# Side-chain requirements at the surface of a DUF1877 family protein

The target, a DUF1877 family protein from Actinomycetes, posed a problem of mixed chemistry. Its strands and loops placed hydrophobic side chains beside charges and exposed backbone, so a binder had to cover nonpolar surface without stranding polar groups.

Target sequence: MTLRVHTVLFDQDREMTLLDDLAPGADFAGFESFRTTVWGSDAMRALGARYFPVLNGENMLTVLPEEVADFLHECATVEAHLAEIAPHTDPQHSHGWHVEEISGRLATIQAAAERALEVGGGVLIW

Starting binder, an 81-residue minibinder: MSEENKKLVEILEDLLEKLRRYKRQGVKQVYLDVKSYLDRIMDRVKREFPELAEIIKDYRKMDFEELEKFLEEFIEEIKSQ

In silico complex, binder last:
Amino acid sequence: MTLRVHTVLFDQDREMTLLDDLAPGADFAGFESFRTTVWGSDAMRALGARYFPVLNGENMLTVLPEEVADFLHECATVEAHLAEIAPHTDPQHSHGWHVEEISGRLATIQAAAERALEVGGGVLIW
Amino acid sequence: MSEENKKLVEILEDLLEKLRRYKRQGVKQVYLDVKSYLDRIMDRVKREFPELAEIIKDYRKMDFEELEKFLEEFIEEIKSQ
Repeated sequence: MTLRVHTVLFDQDREMTLLDDLAPGADFAGFESFRTTVWGSDAMRALGARYFPVLNGENMLTVLPEEVADFLHECATVEAHLAEIAPHTDPQHSHGWHVEEISGRLATIQAAAERALEVGGGVLIW
Repeated sequence: MSEENKKLVEILEDLLEKLRRYKRQGVKQVYLDVKSYLDRIMDRVKREFPELAEIIKDYRKMDFEELEKFLEEFIEEIKSQ
């Protein structure tokens, strides 16, 4: 199981419709382990992030249309501090490898959020 | 199994695990999210896998247990191809 990110629209009953094509890799928001090692890590919380830490454990993150601008600001903060967030203790991959991998996953999330802002929708990560 | 079928199985197995997880948590929204996601998957299946399209059931009328069973059976059918 992996984390997936989608741009979504909400109807008048707050029912969610996913807008994205399900092309392989276009929605990849990270490995399941990212819930604890990246998005929900102590380093992420230390930045004062409000949205990404929701993904710790088995939670889904829903970003409402009125929250998307704040979420994009948080994405920019995370991007500026990737070196502080990226794991150092993985014997199989360097810190730089983790920075690059996380950067790619964050770019996918940012793209979904930017689309959400354009269409007046939200973001789902699950 | 073909590479395209393996990718489809991976997407559907991932979705089934999510359905089970959020059912345990009592998250009612997960049924709508799963069905909305299946709409996108099944649109692709109808275009690219016409033989599989013939076995697509009306999952939008299903309850949770029926939906879980449908996903399990659909995945097994793909694996048997």

All structures and binding outcomes described here were computed, and none was measured. Each mutant was compared with the reference, the best design up to that point, and its edits were carried forward only if it became the new reference.

## The two helices around target Trp126

The first mutant was K18Y+I41Y. Binder Lys18, on helix 1, lay against target Met1 and Trp126 and hydrogen-bonded to the backbone of Thr2 and Trp126, whereas Ile41, on helix 2, had no stable partner. The result was a large predicted loss. No reliable binding arrangement emerged, so neither tyrosine could be singled out.

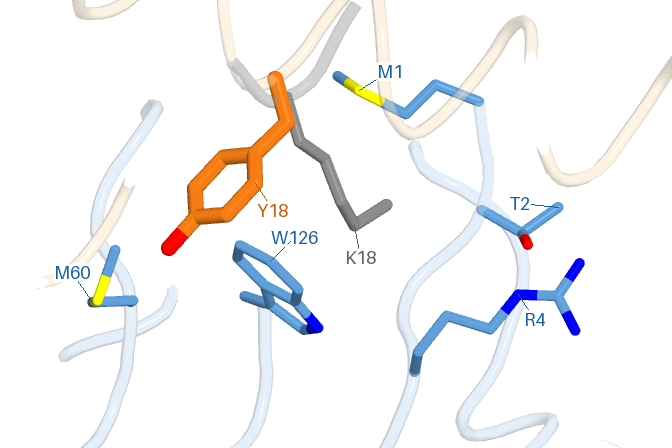
K18Y (old side chain gray, new orange) is superimposed on the earlier pose beside target Met1, Thr2 and Trp126 (blue). Dashes in these pictures mark polar contacts in a single prediction; the text follows the consensus of the predictions, so the two can differ.

R21K+Y22W altered two neighbors on helix 1. Arg21 formed salt bridges with target Glu32 and Glu58, while Tyr22 hydrogen-bonded to target Arg35 and the Glu58 backbone and covered Asn59, Met60 and Trp126. The predicted effect was negative. Lysine kept only the Glu32 bridge, and tryptophan lost both hydrogen bonds, suggesting that ring size could not replace a hydroxyl.

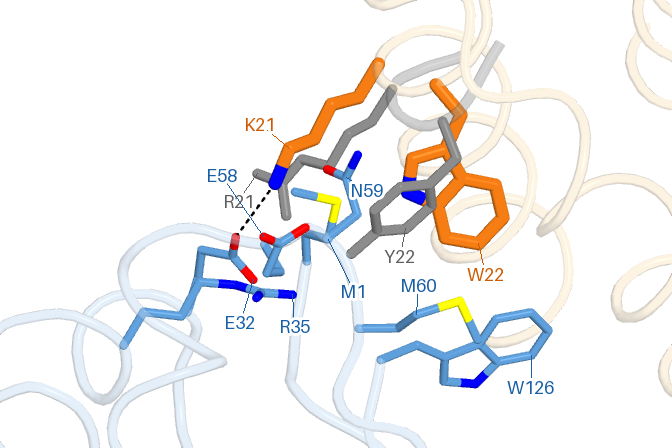
R21K+Y22W is shown with target Glu32, Arg35, Glu58 and Trp126.

In Q29K+L32Y+S36I, the original helix 2 residues touched target Met16, Glu15 and the Leu18 backbone, respectively. A large predicted loss followed. The complex could not be modelled with confidence, leaving the cause unresolved.

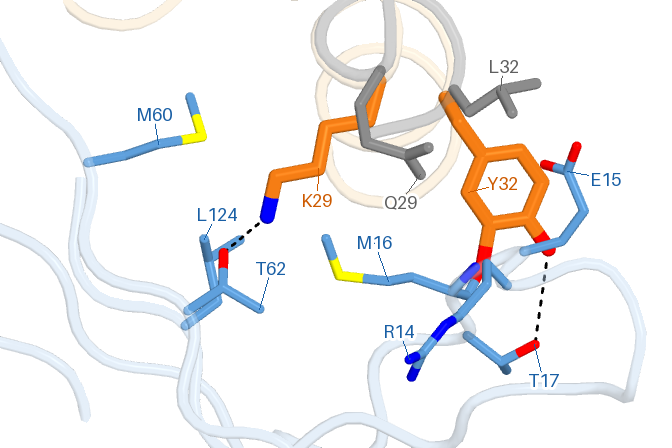
Q29K+L32Y appears beside target Arg14, Glu15 and Met16.

R21K+D33Q again replaced the bridging arginine, along with an aspartate resting on target Trp126. Predicted binding was essentially unchanged. Lys21 held both salt bridges this time, and Gln33 reached target Met16, Met60 and Leu124. Binder Tyr22 lost its contacts with target Glu58 and Asn59, perhaps offsetting the wider coverage.

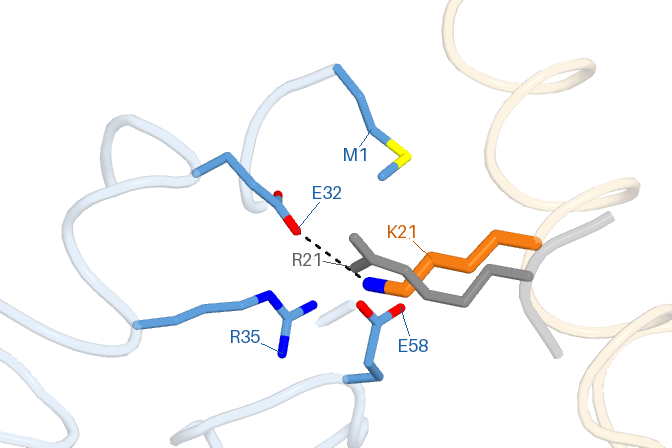
R21K is drawn with target Met1, Glu32, Arg35 and Glu58.

Y31K+D33I changed the same aspartate together with Tyr31, which made no lasting target contact. It produced a large predicted gain and became the reference. Lys31 remained unengaged, but Ile33 nestled among target Met16, Leu18, Met60 and Trp126, and binder Arg40 gained bonds to target His6 and Asp21. Placing hydrocarbon instead of charge on this nonpolar patch was the likeliest explanation, although the edits were not separated.

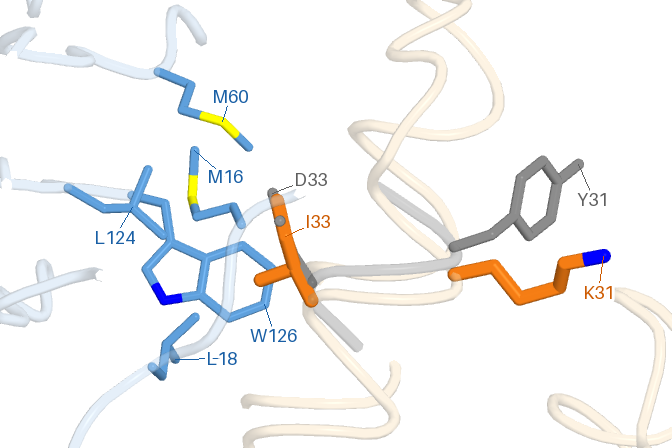
Y31K+D33I is shown with target Met16, Leu18, Met60 and Trp126.

## The loop from target Leu19 to Pro24 and its surroundings

E17H+Q25E+R40E replaced Glu17, which lay on target Met1, Gln25, which bonded to the target Glu58 backbone, and Arg40, which paired with target Asp21. The outcome was a predicted loss. His17 still touched Met1, but the new glutamates sat near target Glu58 and Asp21, probably exchanging attraction for repulsion.

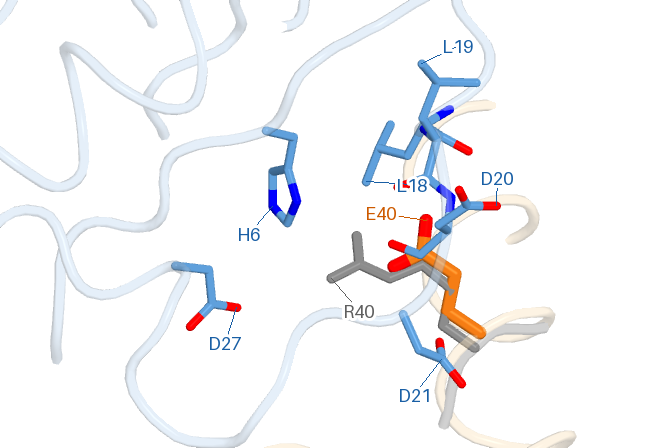
R40E is seen beside target His6, Asp20 and Asp21.

Y22G+R40Q removed the ring covering target Met60 and Trp126 and the charge facing target Asp21. Its predicted effect was negative. Gly22 made no persistent contact, and Gln40 bonded to the backbone of target Leu18 and Asp20. Those bonds apparently could not repay the missing ring and salt bridge.

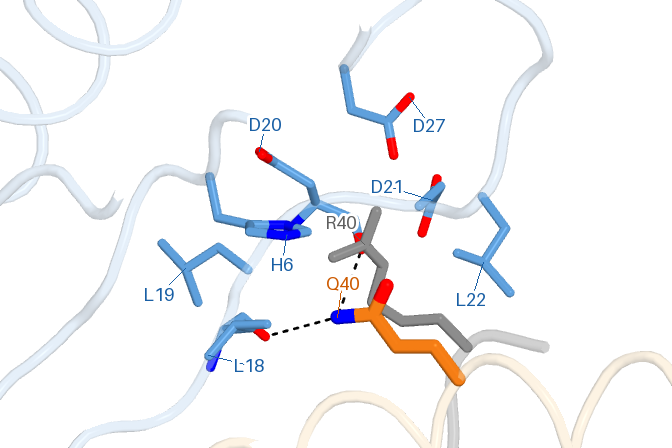
R40Q is drawn with target Leu18, Asp20, Asp21 and Leu22.

In K7F+V27N, Lys7 had no steady partner, and Val27, in the loop between the helices, touched target Met60. A predicted gain made this mutant the reference. Phe7 lay across target Leu22, Ala23 and Pro24, and binder Asp14 formed a salt bridge with target Arg4. Asn27 only grazed Met60, and binder Arg40 lost its bonds to target His6 and Asp21, so the new aromatic packing seemed the more plausible source of the gain.

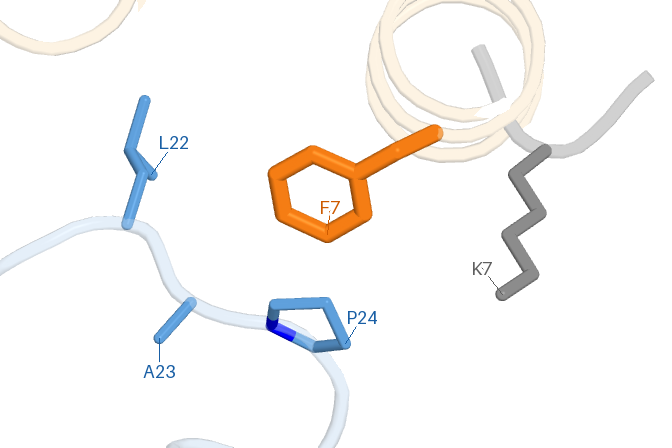
K7F is shown against target Leu22, Ala23 and Pro24.

Next came I11V+R44Y+F49L. Ile11 brushed target Arg4 and Leu22, Arg44 bonded to the Leu22 backbone, and Phe49 had no regular contact. The predicted effect was positive, and all three edits entered the reference. Val11 and Tyr44 both packed against target Leu22, while Leu49 stayed unengaged. Better enclosure of that leucine may have accounted for the gain.

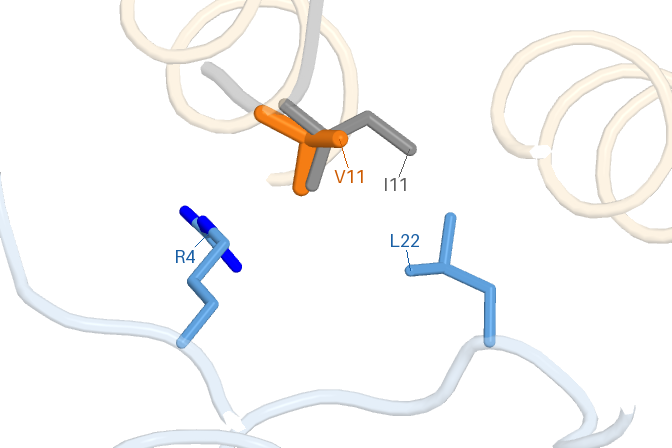
I11V appears with target Arg4 and Leu22.

## The target's amino terminus and the adjoining strands and loops

F7M+E17S+K18R changed the ring on target Leu22, Ala23 and Pro24, along with two residues on target Met1. The model returned a large predicted loss. Met7 reached only Pro24, and Ser17 scarcely met Met1. Arg18 preserved the lysine's backbone bonds, but binder Asp14 lost its bond to target Thr2, suggesting damage at both sites.

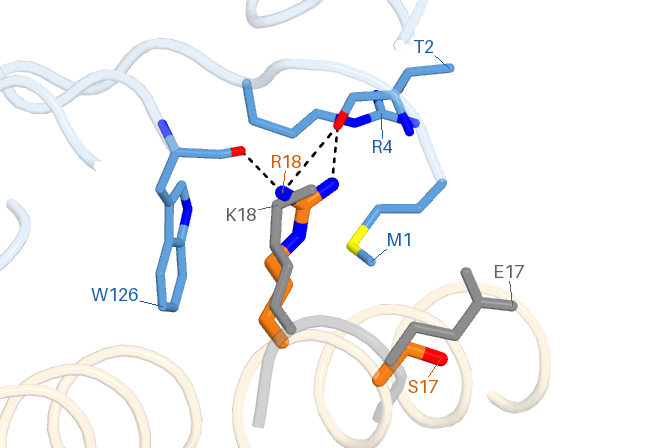
E17S+K18R is shown with target Met1, Thr2, Arg4 and Trp126.

F7Y+E10D modified the same ring and shortened a glutamate that only skimmed target Arg4. The predicted effect was neutral. Tyr7 kept all three packing partners and bonded to the target Ala23 backbone, while Asp10 stayed peripheral. The ring appeared to matter more than the added hydroxyl.

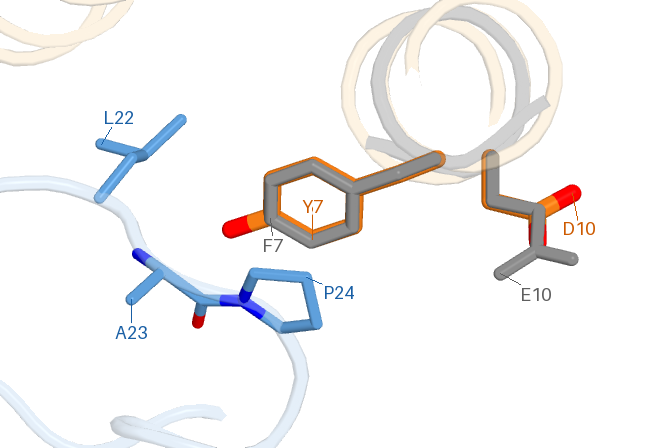
F7Y+E10D is drawn with target Leu22, Ala23 and Pro24.

S36M+R40W+I41M involved Ser36, bonded to the target Leu18 backbone, Arg40, by then paired again with target Asp21, and Ile41, now on target Leu22. The predicted effect was strongly negative. Met36 and Trp40 packed widely along the target from Met16 to Leu22, and Met41 kept its partner. However, the serine's bond and the salt bridge disappeared, and binder Ile33 left target Met16. Added bulk seemed a poor substitute for these interactions.

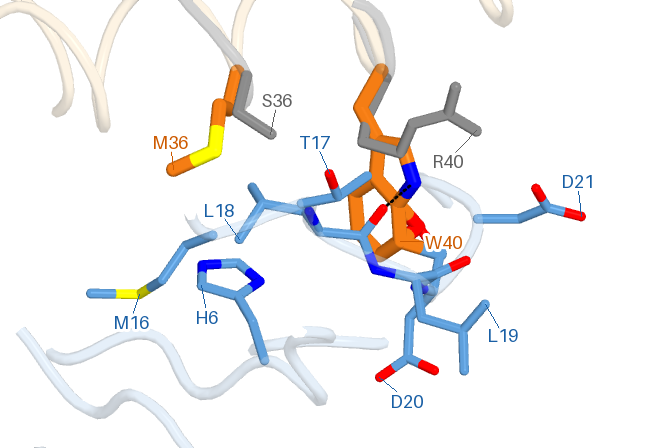
S36M+R40W is seen with target Met16, Leu18, Asp20 and Asp21.

F7K+K18Y restored the original lysine in place of the ring on target Leu22, Ala23 and Pro24, and replaced the lysine bonded to target Thr2 and Trp126. This gave a predicted loss. Lys7 touched only Pro24, and Tyr18 bonded to the backbone of target Thr2 and Arg4, abandoning that of Trp126. Either change could have contributed.

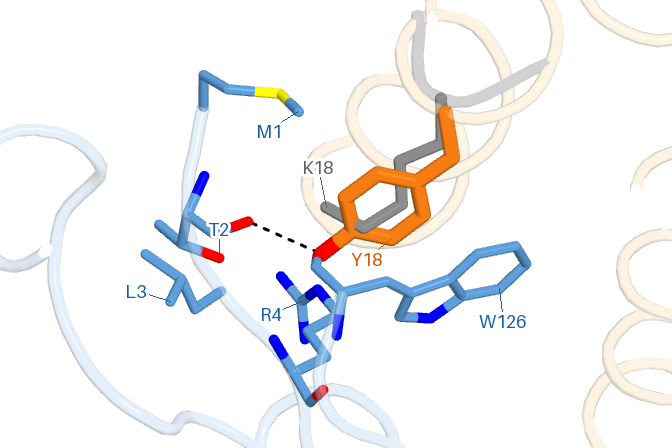
K18Y is shown with target Met1, Thr2, Arg4 and Trp126.

Y22N+I33V shrank two residues that both covered target Met60 and Trp126. The predicted loss was large. Asn22 made only a glancing contact with Met60 and none with target Arg35, while Val33 no longer reached Met60. The shared hydrophobic patch was probably left underfilled.

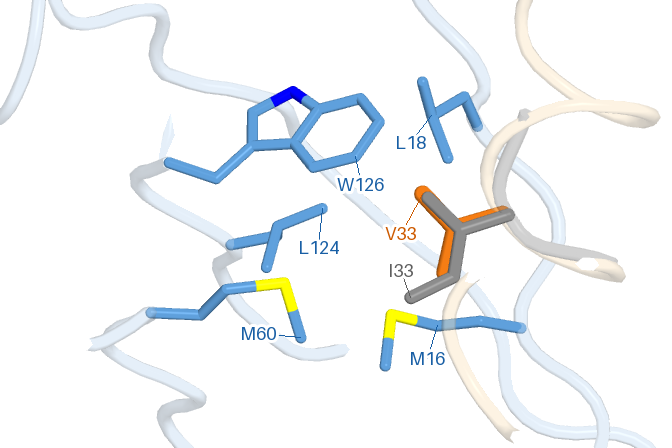
I33V appears with target Met16, Met60 and Trp126.

V11M+R40S exchanged the valine on target Leu22 and the arginine spanning target Leu18, Leu19 and Asp21. A predicted loss resulted. Met11 retained Leu22, but Ser40 touched only target Asp20, pointing to the lost reach and charge as a likely cause.

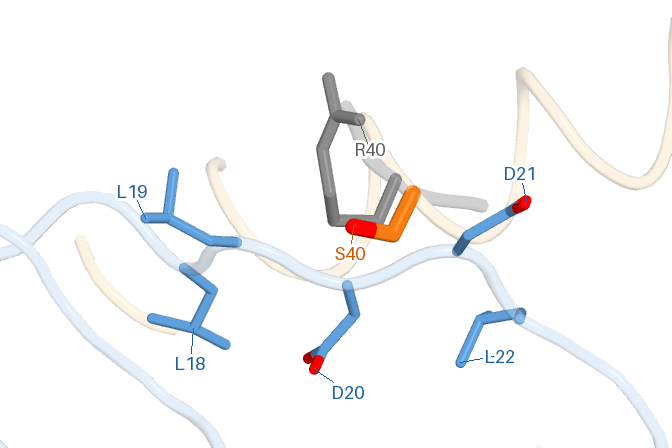
R40S is drawn with target Leu18, Leu19, Asp20 and Asp21.

F7Y+K18L+R21K combined edits to the ring on target Pro24, the lysine bonded to target Thr2 and Trp126, and the arginine bridging target Glu32 and Glu58. Its predicted effect was markedly negative. Tyr7 kept its packing, but Leu18 lost both backbone bonds and Lys21 both salt bridges. Because F7Y and R21K had each appeared in a neutral mutant, suspicion fell mainly on K18L, whose side chain could not donate hydrogen bonds.

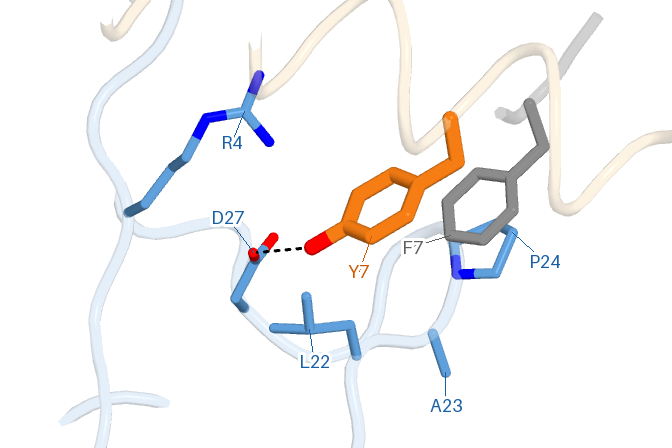
F7Y is shown with target Leu22, Ala23, Pro24 and Asp27.

K18R+R40Q+R47M replaced that same backbone-bonding lysine, the partner of target Asp21, and an arginine at the fringe of target Leu22. A large predicted loss ensued. Gln40 traded the salt bridge for backbone bonds, and Met47 had no steady contact. As in the earlier K18R mutant, Arg18 kept its bonds while binder Asp14 lost contacts with target Met1, Thr2 and Arg4, hinting that arginine crowded its neighbor.

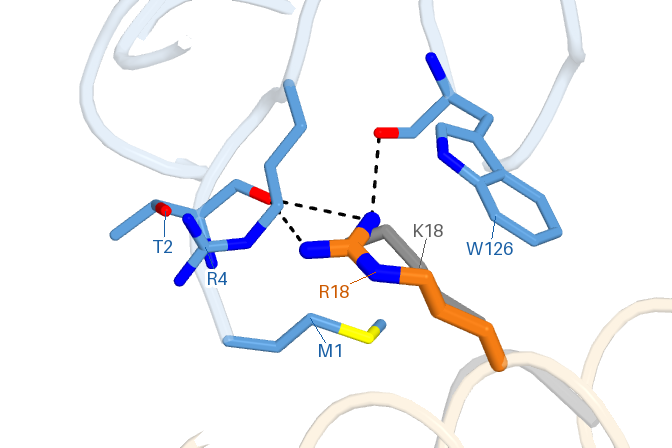
K18R is seen beside target Met1, Thr2, Arg4 and Trp126.

## Aromatic contacts across the interface

Y22D+Y44F altered the tyrosine linking target Arg35 with Met60 and Trp126, and the tyrosine on target Leu22. The predicted effect was negative. Phe44 preserved its packing, whereas Asp22 hardly reached the target and binder Arg21 lost its bridge to target Glu58. A short acid probably suited neither the hydrophobic patch nor the nearby glutamate.

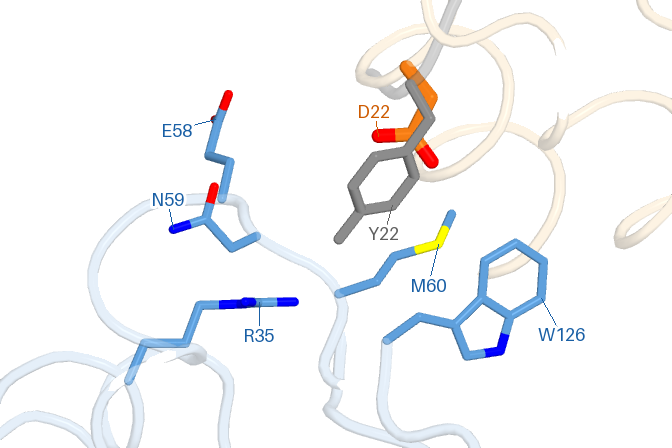
Y22D is drawn with target Arg35, Glu58, Met60 and Trp126.

In V34K+Y37F, Val34 touched target Trp126, and Tyr37 lay among target Arg4, His6, Leu18 and Leu22 while bonding to Asp27. This mutant showed a predicted loss. Lys34 made no stable contact, and Phe37 kept the packing but lacked the hydrogen bond. The costs of the two edits could not be distinguished.

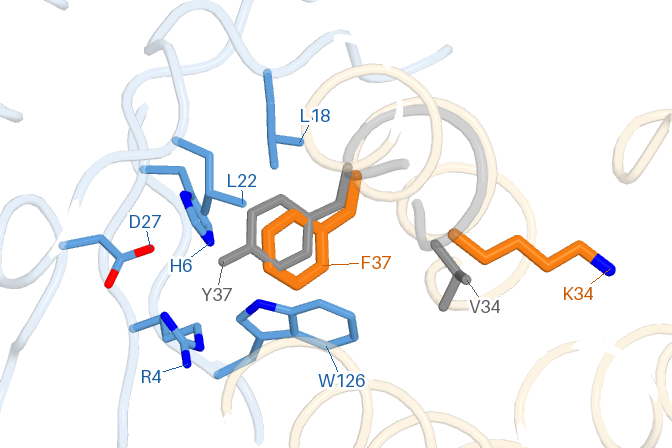
V34K+Y37F appears with target Arg4, His6, Asp27 and Trp126.

## The complex as a whole

The best design carried K7F+I11V+V27N+Y31K+D33I+R44Y+F49L. It showed a large predicted gain over the start, and its interface was modelled with confidence.

Final sequence: MSEENKFLVEVLEDLLEKLRRYKRQGNKQVKLIVKSYLDRIMDYVKRELPELAEIIKDYRKMDFEELEKFLEEFIEEIKSQ

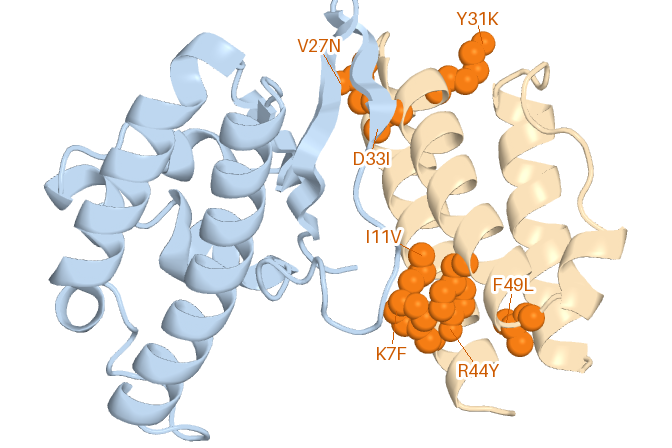
The final complex is shown with the target pale blue, the binder pale orange and the side chains that differ from the start as orange spheres.

Since every mutant combined edits, individual preferences remained inferences. The predictions favored hydrophobic cover at two sites. Around target Met16, Met60 and Trp126, this came from binder Ile33 and Tyr22, supported by Leu15 and Val34. Around target Leu22 and Pro24, it came from phenylalanine or tyrosine at binder position 7, with Val11, Ile41 and Tyr44.

The favored polar anchors were binder Asp14 and Lys18 at the target's amino terminus, a positive residue at position 21 facing target Glu32 and Glu58, and Arg40 near target Asp21. The hydroxyls of binder Tyr22, Ser36 and Tyr37 bonded to target Arg35, the Leu18 backbone and Asp27, respectively.

The predictions argued against replacing binder Lys18, Tyr22 or Arg40, putting methionine or lysine at position 7, placing acids beside target Glu58 or Asp21, and trading polar anchors for bulk.